Scientist: The target is the Stc1 domain-containing protein from Bacillus, and the binder is a nanobody. Residues are counted sequentially along each chain.

Target sequence: MQQSKKRCSYCKKYKDLDQFHECKSNFDGLQGRCKPCNNRTRNTNKKTLIIPVEIDGEMIDHRYCKTCEELKPLDQFFSNGRGGRKAHCKPCYVEKVKKSKAIREALKNNRPDQARAIA

Starting nanobody, the first reference: QVQLQESGGGLVQAGGSLRLSCAASGTISSYDLMGWYRQAPGKEREFVATITRRGRTNYADSVKGRFTISRDNAKNTVYLQMNSLKPEDTAVYYCAVADDADTGELYWGQGTQVTVSS

Modelled complex:
């Protein structure tokens, strides 16, 4: 029961677990942002971090996949419908959707242990 | 808010090695991403290598197999071991960090010169 802490996805500081709201769909049951950061206005002025990489003499825009943490060209990410890209690369996004469907089906069938196993 | 101090640059013969270090200090205590960029005269600053908090590395093709990036999260320090150096590696090397690998911006150091003679 010692010093369990979670890193806030917004301010990047480690916080005690009681500083995070519940989120049953996450594997650890907690939201990614700490309570103070969750209470801030969701300022959307932050832009996607783009890293140009030279490939065959040409500068190609890349970004990180939030799942596998690999640096990949933008065309490896599905459109988000608003001129931007999803934050997970295509393979990771497909797997994420598959798991979400399977978890919802297990919960609909009253199998919370099965839903946890898939997560 | 973030101060970056690079060290370890210098002059080395082709085939030689150098190890760069960069310590981050300031109000931000942890970084999603730490990395290195370089800029040769007359060229744009280019990506060299990055390492995430969990240790995932990404390298430019031109340095794969020769350069190794690592980090010490307790010291907020990132390293670049550069082996088998070539004259084409001559550049000012810049440390870069981001608190969030998904959004935001990079913070830059002042740079350290690496010169590789033939």
């Amino acid at each position: 029961m010692q010093q369990s802490k979670k890193r806030c996805s917004y301010c990047k500081k480690y916080k005690d677990l009681d500083q995070f709201h519940e989120c049953k769909s996450n594997f650890d049951g907690l939201q990614g942002r700490c309570k103070p950061c969750n209470n801030r206005t969701r300022n959307t002025n932050k832009k996607t971090l783009i890293i140009p990489v030279e490939i065959d003499g040409e500068m190609i825009d890349h970004r990180y996949c939030k799942t596998c943490e690999e640096l990949k060209p933008l065309d490896q990410f599905f459109s988000n419908g608003r001129g931007g890209r999803k934050a997970h690369c295509k393979p990771c996004y497909v797997e994420k959707v598959k798991k979400s469907k399977a978890i919802r089906e297990a919960l609909k069938n009253n199998r919370p242990d099965q839903a946890r196993a898939i997560a | 808010q973030v101060q970056l101090q690079e060290s370890g640059g210098g002059l080395v013969q082709a085939g030689g090695s150098l190890r760069l270090s960069c310590a981050a200090s300031g109000t931000i205590s942890s970084y999603d991403l730490m990395g290195w960029y370089r800029q040769a005269p007359g060229k744009e600053r280019e990506f060299v290598a990055t390492i995430t908090r969990r240790g995932r590395t990404n390298y430019a093709d031109s340095v794969k197999g020769r350069f190794t990036i690592s980090r010490d999260n307790a010291k907020n320090t990132v390293y670049l071991q550069m082996n088998s150096l070539k004259p084409e590696d001559t550049a000012v090397y810049y440390c870069a960090v981001a608190d969030d690998a998904d959004t935001g911006e990079l913070y830059w150091g002042q740079g350290t010169q690496v010169t590789v003679s033939s």

Colleague: Every structure and every binding outcome here is computed, not measured in a laboratory.

Scientist: The first candidate carries A101G. A101 is in CDR3, resting against the target's Y64. What happens to binding of the target?

Colleague: Binding probably deteriorates, and by a large margin. The model no longer settles on a placement for the binder, so G101 has no contacts to describe. Glycine has no side chain to offer Y64 and makes a loop more flexible, which may be the reason. The reference stays as it is.

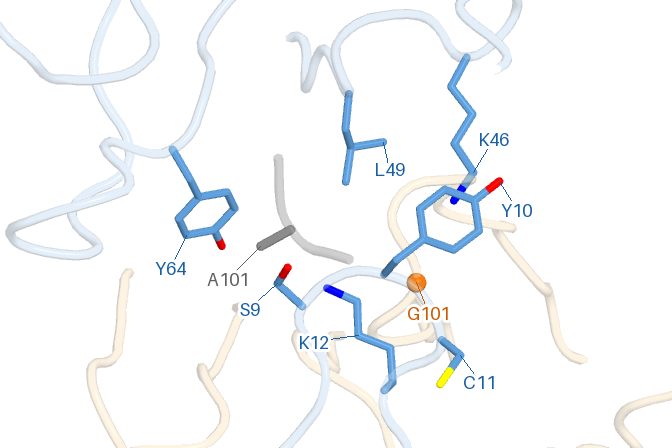
A101G laid onto the reference pose, with the old side chain in gray, the new one in orange and target residues, including Y64, L49 and K12, in blue. These views use one predicted model apiece and draw its polar contacts as dashes; some don't hold up in repeat predictions, and the text doesn't count them.

Scientist: Weaker or stronger: the binder with L33W? L33 is in CDR1 and also lies against the target's Y64.

Colleague: Much weaker, by prediction. Again no dependable placement emerges. Tryptophan is far bulkier than leucine, and perhaps the space beside Y64 can't take it. L33 stays.

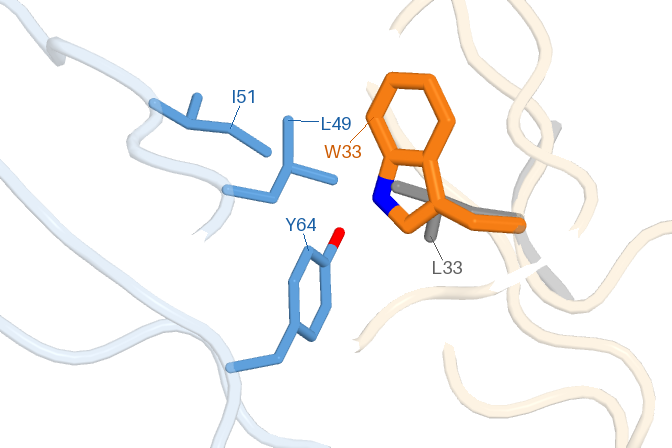
L33W laid onto the reference pose, near target residues L49, I51 and Y64.

Scientist: Characterise the effect of A98M on binding to the target. A98, in CDR3, makes only a slight contact with the target's L49.

Colleague: Unfavourable: predicted binding suffers badly. The model can't place this candidate with any certainty either. A long methionine probably needs more room than alanine's small methyl group does. The reference is unchanged.

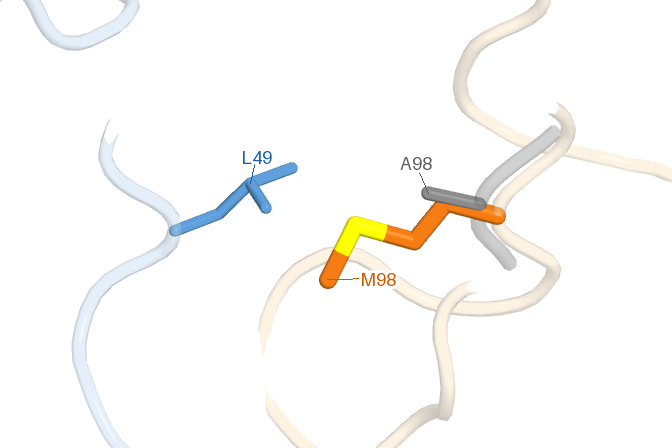
A98M laid onto the reference pose, near target residue L49.

Scientist: Next, T103W. T103 sits in CDR3 against two target lysines, K46 and K47. What does the edit do to binding?

Colleague: Binding probably deteriorates, though less drastically than with the previous edit. W103 keeps K46 but loses K47, while the binder's D102 gains a salt bridge with the target's K66. That gain evidently doesn't compensate. Tryptophan's bulk may fit poorly here, and it also lacks threonine's hydroxyl. T103 stays.

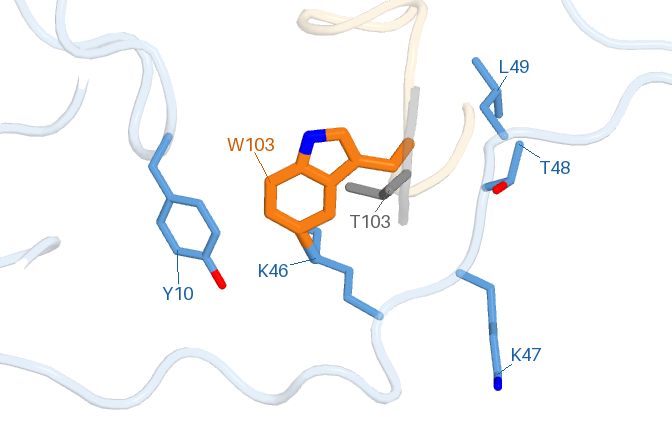
T103W beside target residues K46, K47, T48 and L49.

Scientist: Two CDR3 edits together: D99E and T103S. D99 makes a backbone hydrogen bond to the target's R7 and lies against K12; T103 rests on K46 and K47. Weaker or stronger?

Colleague: Neither, by prediction. E99 makes only slight contact with C11 and K12, and S103 only grazes the stretch from K46 to L49. The binder's D102 trades its salt bridge with the target's R63 for one with K66. That swap of one positive partner for another may help keep things level. Neither edit is carried forward.

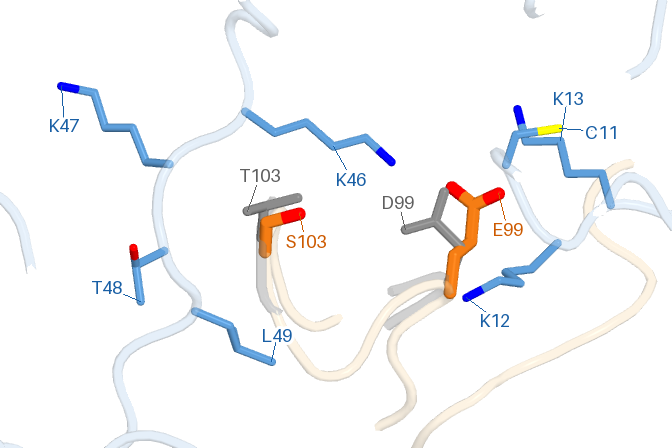
D99E and T103S, near target residues C11, K12, K46, K47 and L49.

Scientist: Characterise the effect of R53S with A101P. R53, in CDR2, lies against the target's R7, a like charge; A101 is the CDR3 residue on Y64.

Colleague: Unfavourable: binding is predicted to suffer severely, and the binder has no reliable placement. Proline stiffens a backbone, so P101 may disturb the loop, but with two edits made at once the blame can't be assigned. Both are dropped.

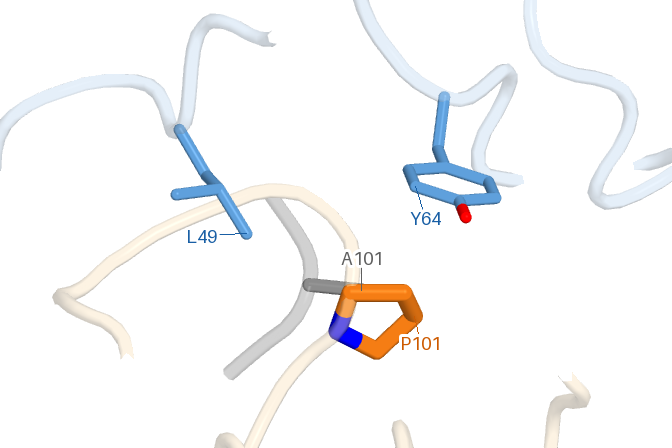
A101P near target residues L49 and Y64.

Scientist: What happens to binding with Y31F and D100N? Y31, in CDR1, has no steady contact with the target. D100, in CDR3, forms a salt bridge with the target's K12.

Colleague: Binding probably stays level. F31 still touches nothing steadily, and N100 has lost the charge that paired with K12, leaving a slight contact with L49. The binder also loses T103's contact with K47 and G104's backbone hydrogen bond to K47. Those losses would suggest a weaker binder, so the contacts don't explain the result. The reference remains.

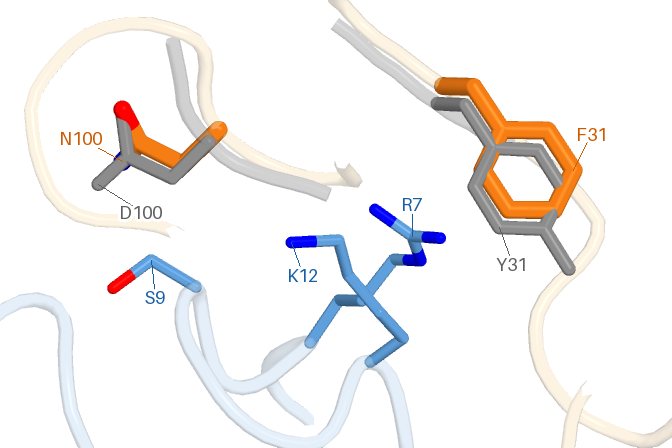
Y31F and D100N, near target residues R7, S9 and K12.

Scientist: Weaker or stronger: the binder with A98T and G104L? A98 just reaches the target's L49, and G104, also in CDR3, shares a backbone-to-backbone hydrogen bond with K47.

Colleague: Much weaker, by prediction, with no trustworthy pose. Both edits put larger side chains into the loop, so crowding is a fair guess, but the pair can't show which one matters. Neither is kept.

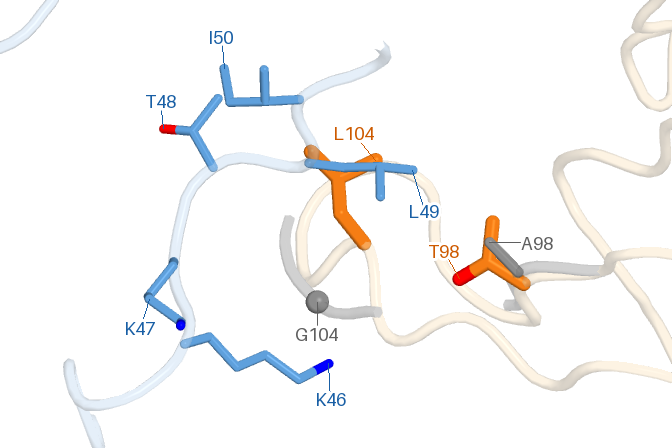
A98T and G104L laid onto the reference pose, near target residues K46, K47, T48 and L49.

Scientist: Now A101I with D102Y, neighbours in CDR3. A101 rests on Y64. D102 forms a salt bridge with the target's R63, lies against K66 and shares a backbone-to-backbone hydrogen bond with L49. Characterise the effect.

Colleague: Neutral: predicted binding is essentially unaltered. I101 reaches E69 as well as Y64. Y102 keeps the backbone bond to L49 but gives up R63 and K66. The wider contact at 101 may offset the lost charge pair at 102. The reference stands.

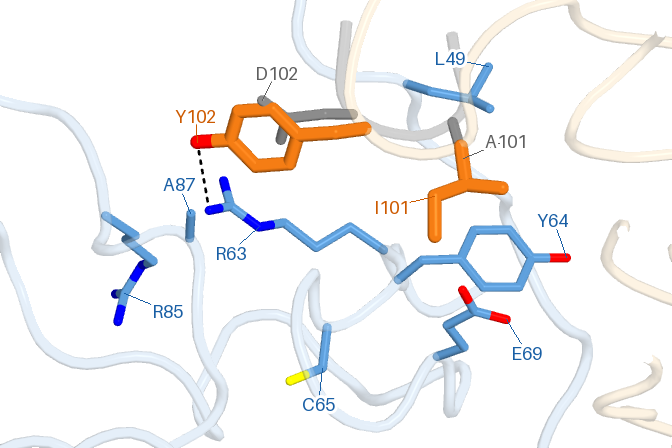
A101I and D102Y, near target residues L49, R63, Y64 and E69.

Scientist: What happens with N58F and D99Q? N58, in CDR2, rests on the target's L71, and its side chain hydrogen-bonds to the backbone of E69 and L71. D99 is the CDR3 residue near R7 and K12.

Colleague: Binding probably stays level, although the whole pose shifts. F58 lies against E70 and L71, while Q99 touches nothing steadily. D32 now rests on Y64 and pairs with K66, and R54's backbone bonds to E69. In exchange, T50 loses its hydrogen bond to Y64, F47 leaves L71, and E46 is no longer near the like-charged E54. Gains and losses may simply cancel. Neither edit is adopted.

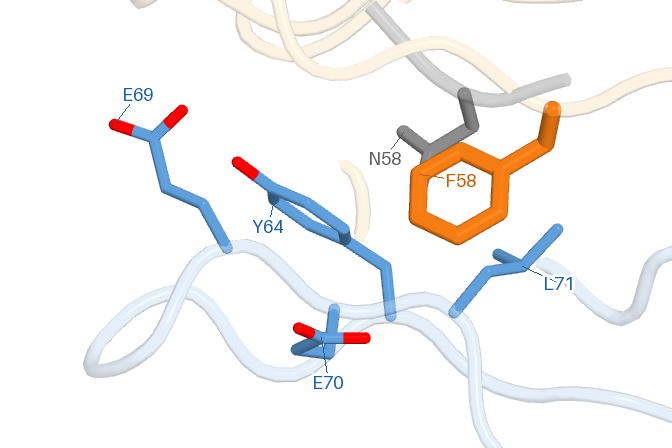
N58F beside target residues Y64, E69, E70 and L71.

Scientist: Weaker or stronger: the binder with D100Y? In the reference, D100 pairs with the target's K12.

Colleague: Weaker, by prediction, and the pose shifts again. Y100 abandons K12 and lies against Y64, K66 and E69. F47 leaves V53 and L71 for P52, T50 now rests on I51, and Y37 hydrogen-bonds to the backbone of I50. A large aromatic side chain may push the binder off its earlier footing. D100 stays.

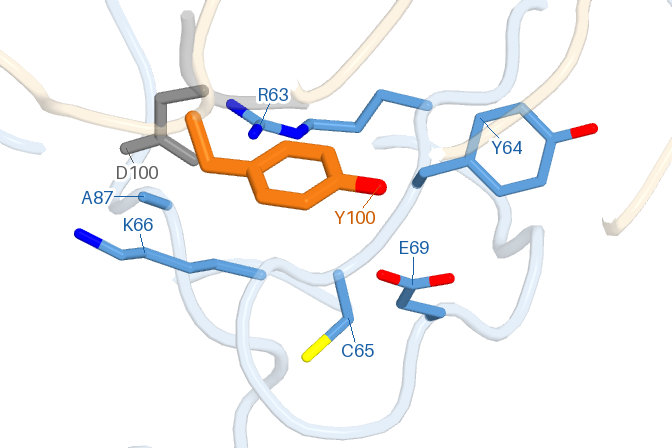
D100Y with the old binder laid onto the new pose, near target residues R63, Y64, K66 and E69.

Scientist: Characterise the effect of A101K with D102L. The old residues are the ones already described: A101 on Y64, and D102 with its R63 salt bridge, K66 contact and backbone bond to L49.

Colleague: Favourable: binding is predicted to improve, plainly. K101 lies against Y64 and E69 and adds a salt bridge with E69. L102 keeps the backbone bond to L49 and the K66 contact, gains Y64 and loses the R63 pairing. Lysine's positive charge suits E69, which may be part of the reason, though the edits aren't separated. Both are carried forward into the new reference.

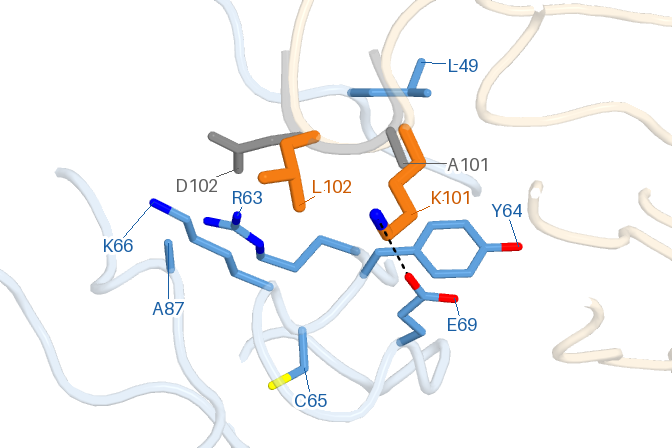
A101K and D102L, near target residues L49, R63, Y64, K66 and E69.

Scientist: From that reference, L102I and G104N. L102 lies against Y64 and K66 and holds the backbone bond to L49; G104 holds the one to K47. What happens to binding?

Colleague: Binding probably deteriorates. I102 keeps all of L102's contacts, but N104 loses the backbone bond to K47 and only skims K47, T48 and L49. T103 also lets go of K47. The side chain added at 104 may disturb that stretch, though the pairing leaves it unproven. The reference keeps L102 and G104.

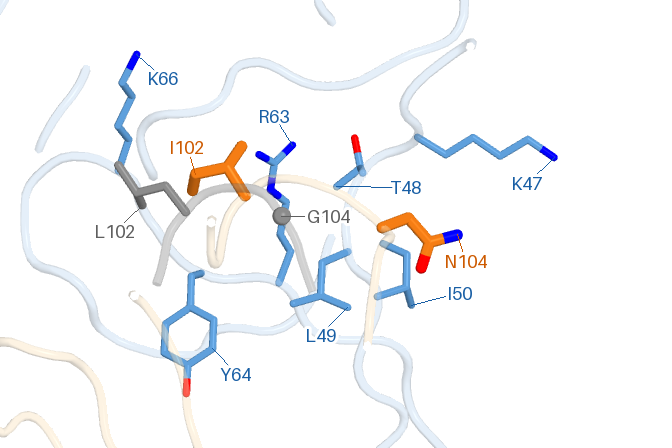
L102I and G104N, near target residues K47, T48, L49, Y64 and K66.

Scientist: Weaker or stronger: the binder with T52K? T52, in CDR2, rests against the target's E69 and hydrogen-bonds to it.

Colleague: Much weaker, by prediction, and without a dependable pose. Lysine beside a glutamate looks sensible on charge alone, so the contacts offer no explanation. T52 remains for now.

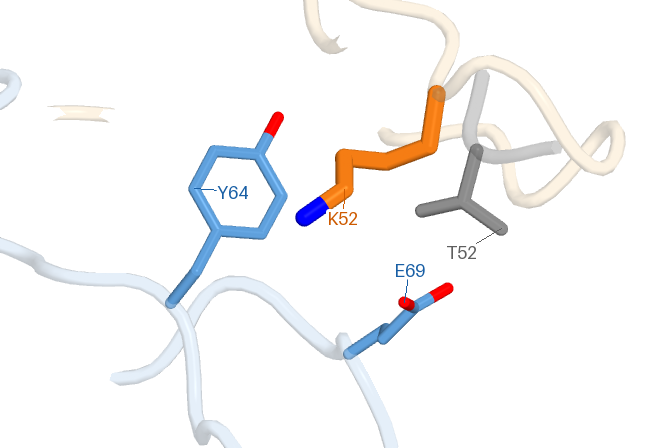
T52K near target residues Y64 and E69.

Scientist: Characterise the effect of L33G with A98L. L33 is the CDR1 residue on Y64, and A98 the CDR3 residue just reaching L49.

Colleague: Unfavourable: predicted binding falls sharply, and no placement holds. G33 removes the side chain that met Y64, and L98 adds bulk where methionine also failed. Either could be responsible. Both are dropped.

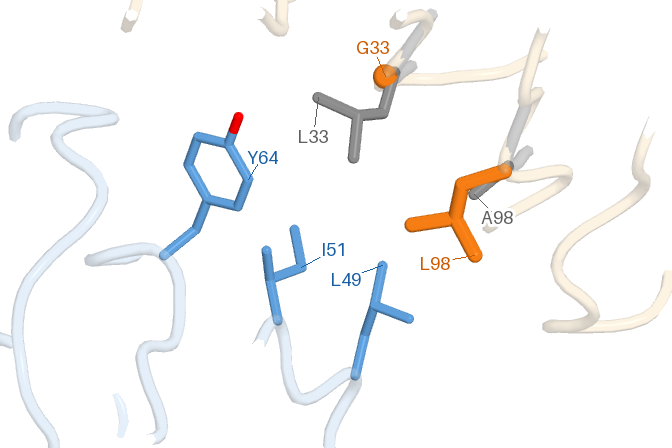
L33G and A98L laid onto the reference pose, near target residues L49, I51 and Y64.

Scientist: And L33V with L106W? L106, in CDR3, rests against the target's L49, while L33 meets Y64. What happens to binding?

Colleague: Binding probably deteriorates, again by a lot, with no settled pose. Valine is smaller than leucine and tryptophan much larger, so either contact could be upset by the change in size. The pair can't say which. The reference stays.

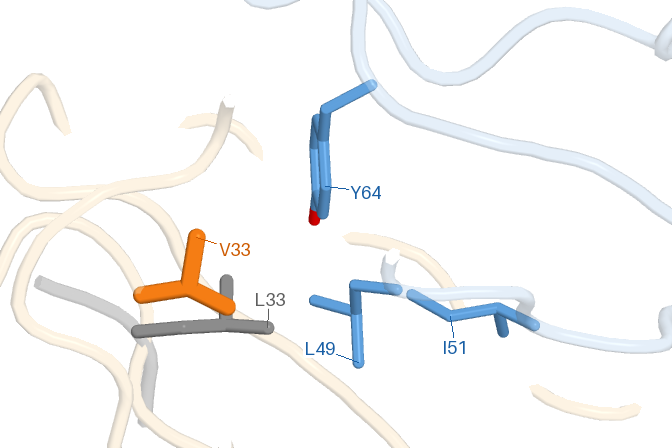
L33V near target residues L49, I51 and Y64.

Scientist: Back to position 52, this time T52I. T52 still holds its contact and hydrogen bond with E69. Weaker or stronger?

Colleague: Stronger, by prediction, and plainly so. I52 loses the hydrogen bond but lies against both Y64 and E69. Nearby, R56 leaves E69, and N58 loses its hydrogen bond to the backbone of L71. A nonpolar side chain against Y64's ring may outweigh those losses. T52I is carried forward.

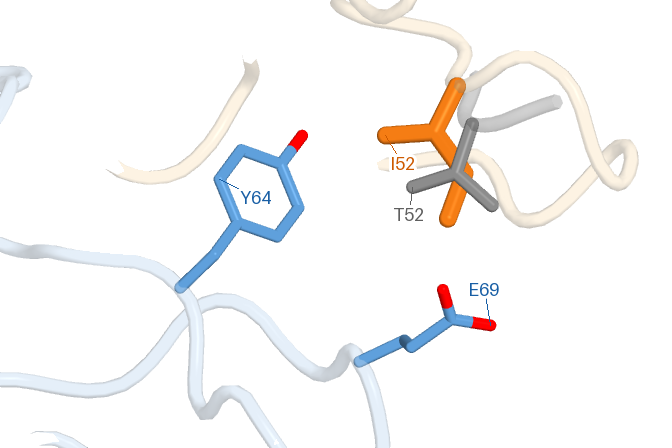
T52I near target residues Y64 and E69.

Scientist: Characterise the effect of N58M with T103Y on that reference. N58 now only rests on L71, and T103 lies against K46 and K47.

Colleague: Favourable: binding is predicted to improve plainly. M58 keeps the contact with L71, and Y103 stays on K46 but leaves K47. Methionine is a nonpolar match for leucine, which may help, but the credit can't be divided. Both edits join the reference.

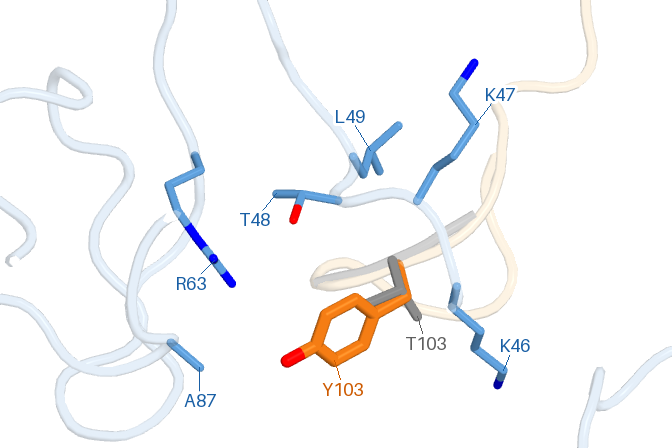
T103Y with the old binder laid onto the new pose, near target residues K46, K47, T48 and L49.

Scientist: Then Y103F, which removes only the hydroxyl from the tyrosine resting on K46. What happens to binding?

Colleague: Binding probably deteriorates, and the predicted drop is large, with no reliable pose. The hydroxyl seems to matter, yet no listed contact shows it at work, so the size of the drop is unexplained. Y103 stays.

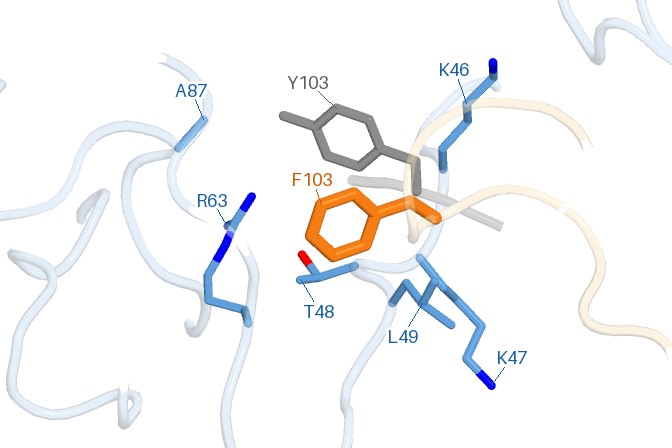
Y103F laid onto the reference pose, near target residues K46, K47, T48 and L49.

Scientist: Which design is best overall?

Colleague: The reference carrying T52I, N58M, A101K, D102L and T103Y. It is predicted to bind far better than the starting nanobody, with moderate confidence in its interface.

Final nanobody: QVQLQESGGGLVQAGGSLRLSCAASGTISSYDLMGWYRQAPGKEREFVATIIRRGRTMYADSVKGRFTISRDNAKNTVYLQMNSLKPEDTAVYYCAVADDKLYGELYWGQGTQVTVSS

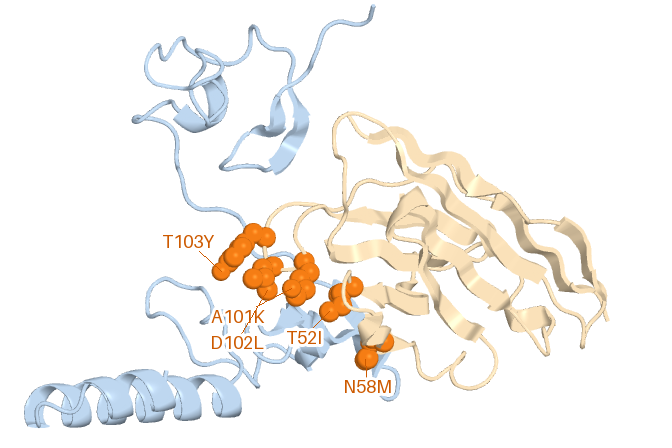
The whole final complex, with the target in pale blue, the binder in pale orange and the side chains that differ from the start as orange spheres.

Scientist: So what does this target want from a binder?

Colleague: The predictions favor a nonpolar centre around the target's Y64, with charge at its edge. At 33, they favor leucine: tryptophan alone fails, while glycine and valine fail only alongside other edits. At 52, isoleucine beats threonine, and lysine fails despite E69 being close by.

Scientist: And the charges?

Colleague: Positive side chains suit E69 and E70. In the final model K101 and R54 pair with E69, and R56 with E70. Lysine at 101 arrives together with L102, so its own share is unknown; glycine there is clearly disfavored. D102's salt bridge with R63 looks dispensable, since the better design does without it.

Scientist: What about the rest of CDR3?

Colleague: Keep 98 small, since methionine alone is badly disfavored. Keep glycine at 104, where it holds the backbone bond to K47, though both replacements are tested only in pairs. Leucine at 106 rests on L49, and its one replacement is also paired. At 103, next to K46, favor tyrosine: threonine, serine and tyrosine, which all carry a hydroxyl, are tolerated or better, while tryptophan and phenylalanine lose ground. At 100, avoid a large aromatic.

Scientist: And the L71 side?

Colleague: A nonpolar side chain at 58 fits there: methionine comes with a gain and phenylalanine with no change, each alongside another edit. F47 covers I51, V53 and L71. E46 still sits near the like-charged E54, an apparent weak spot that no candidate tests.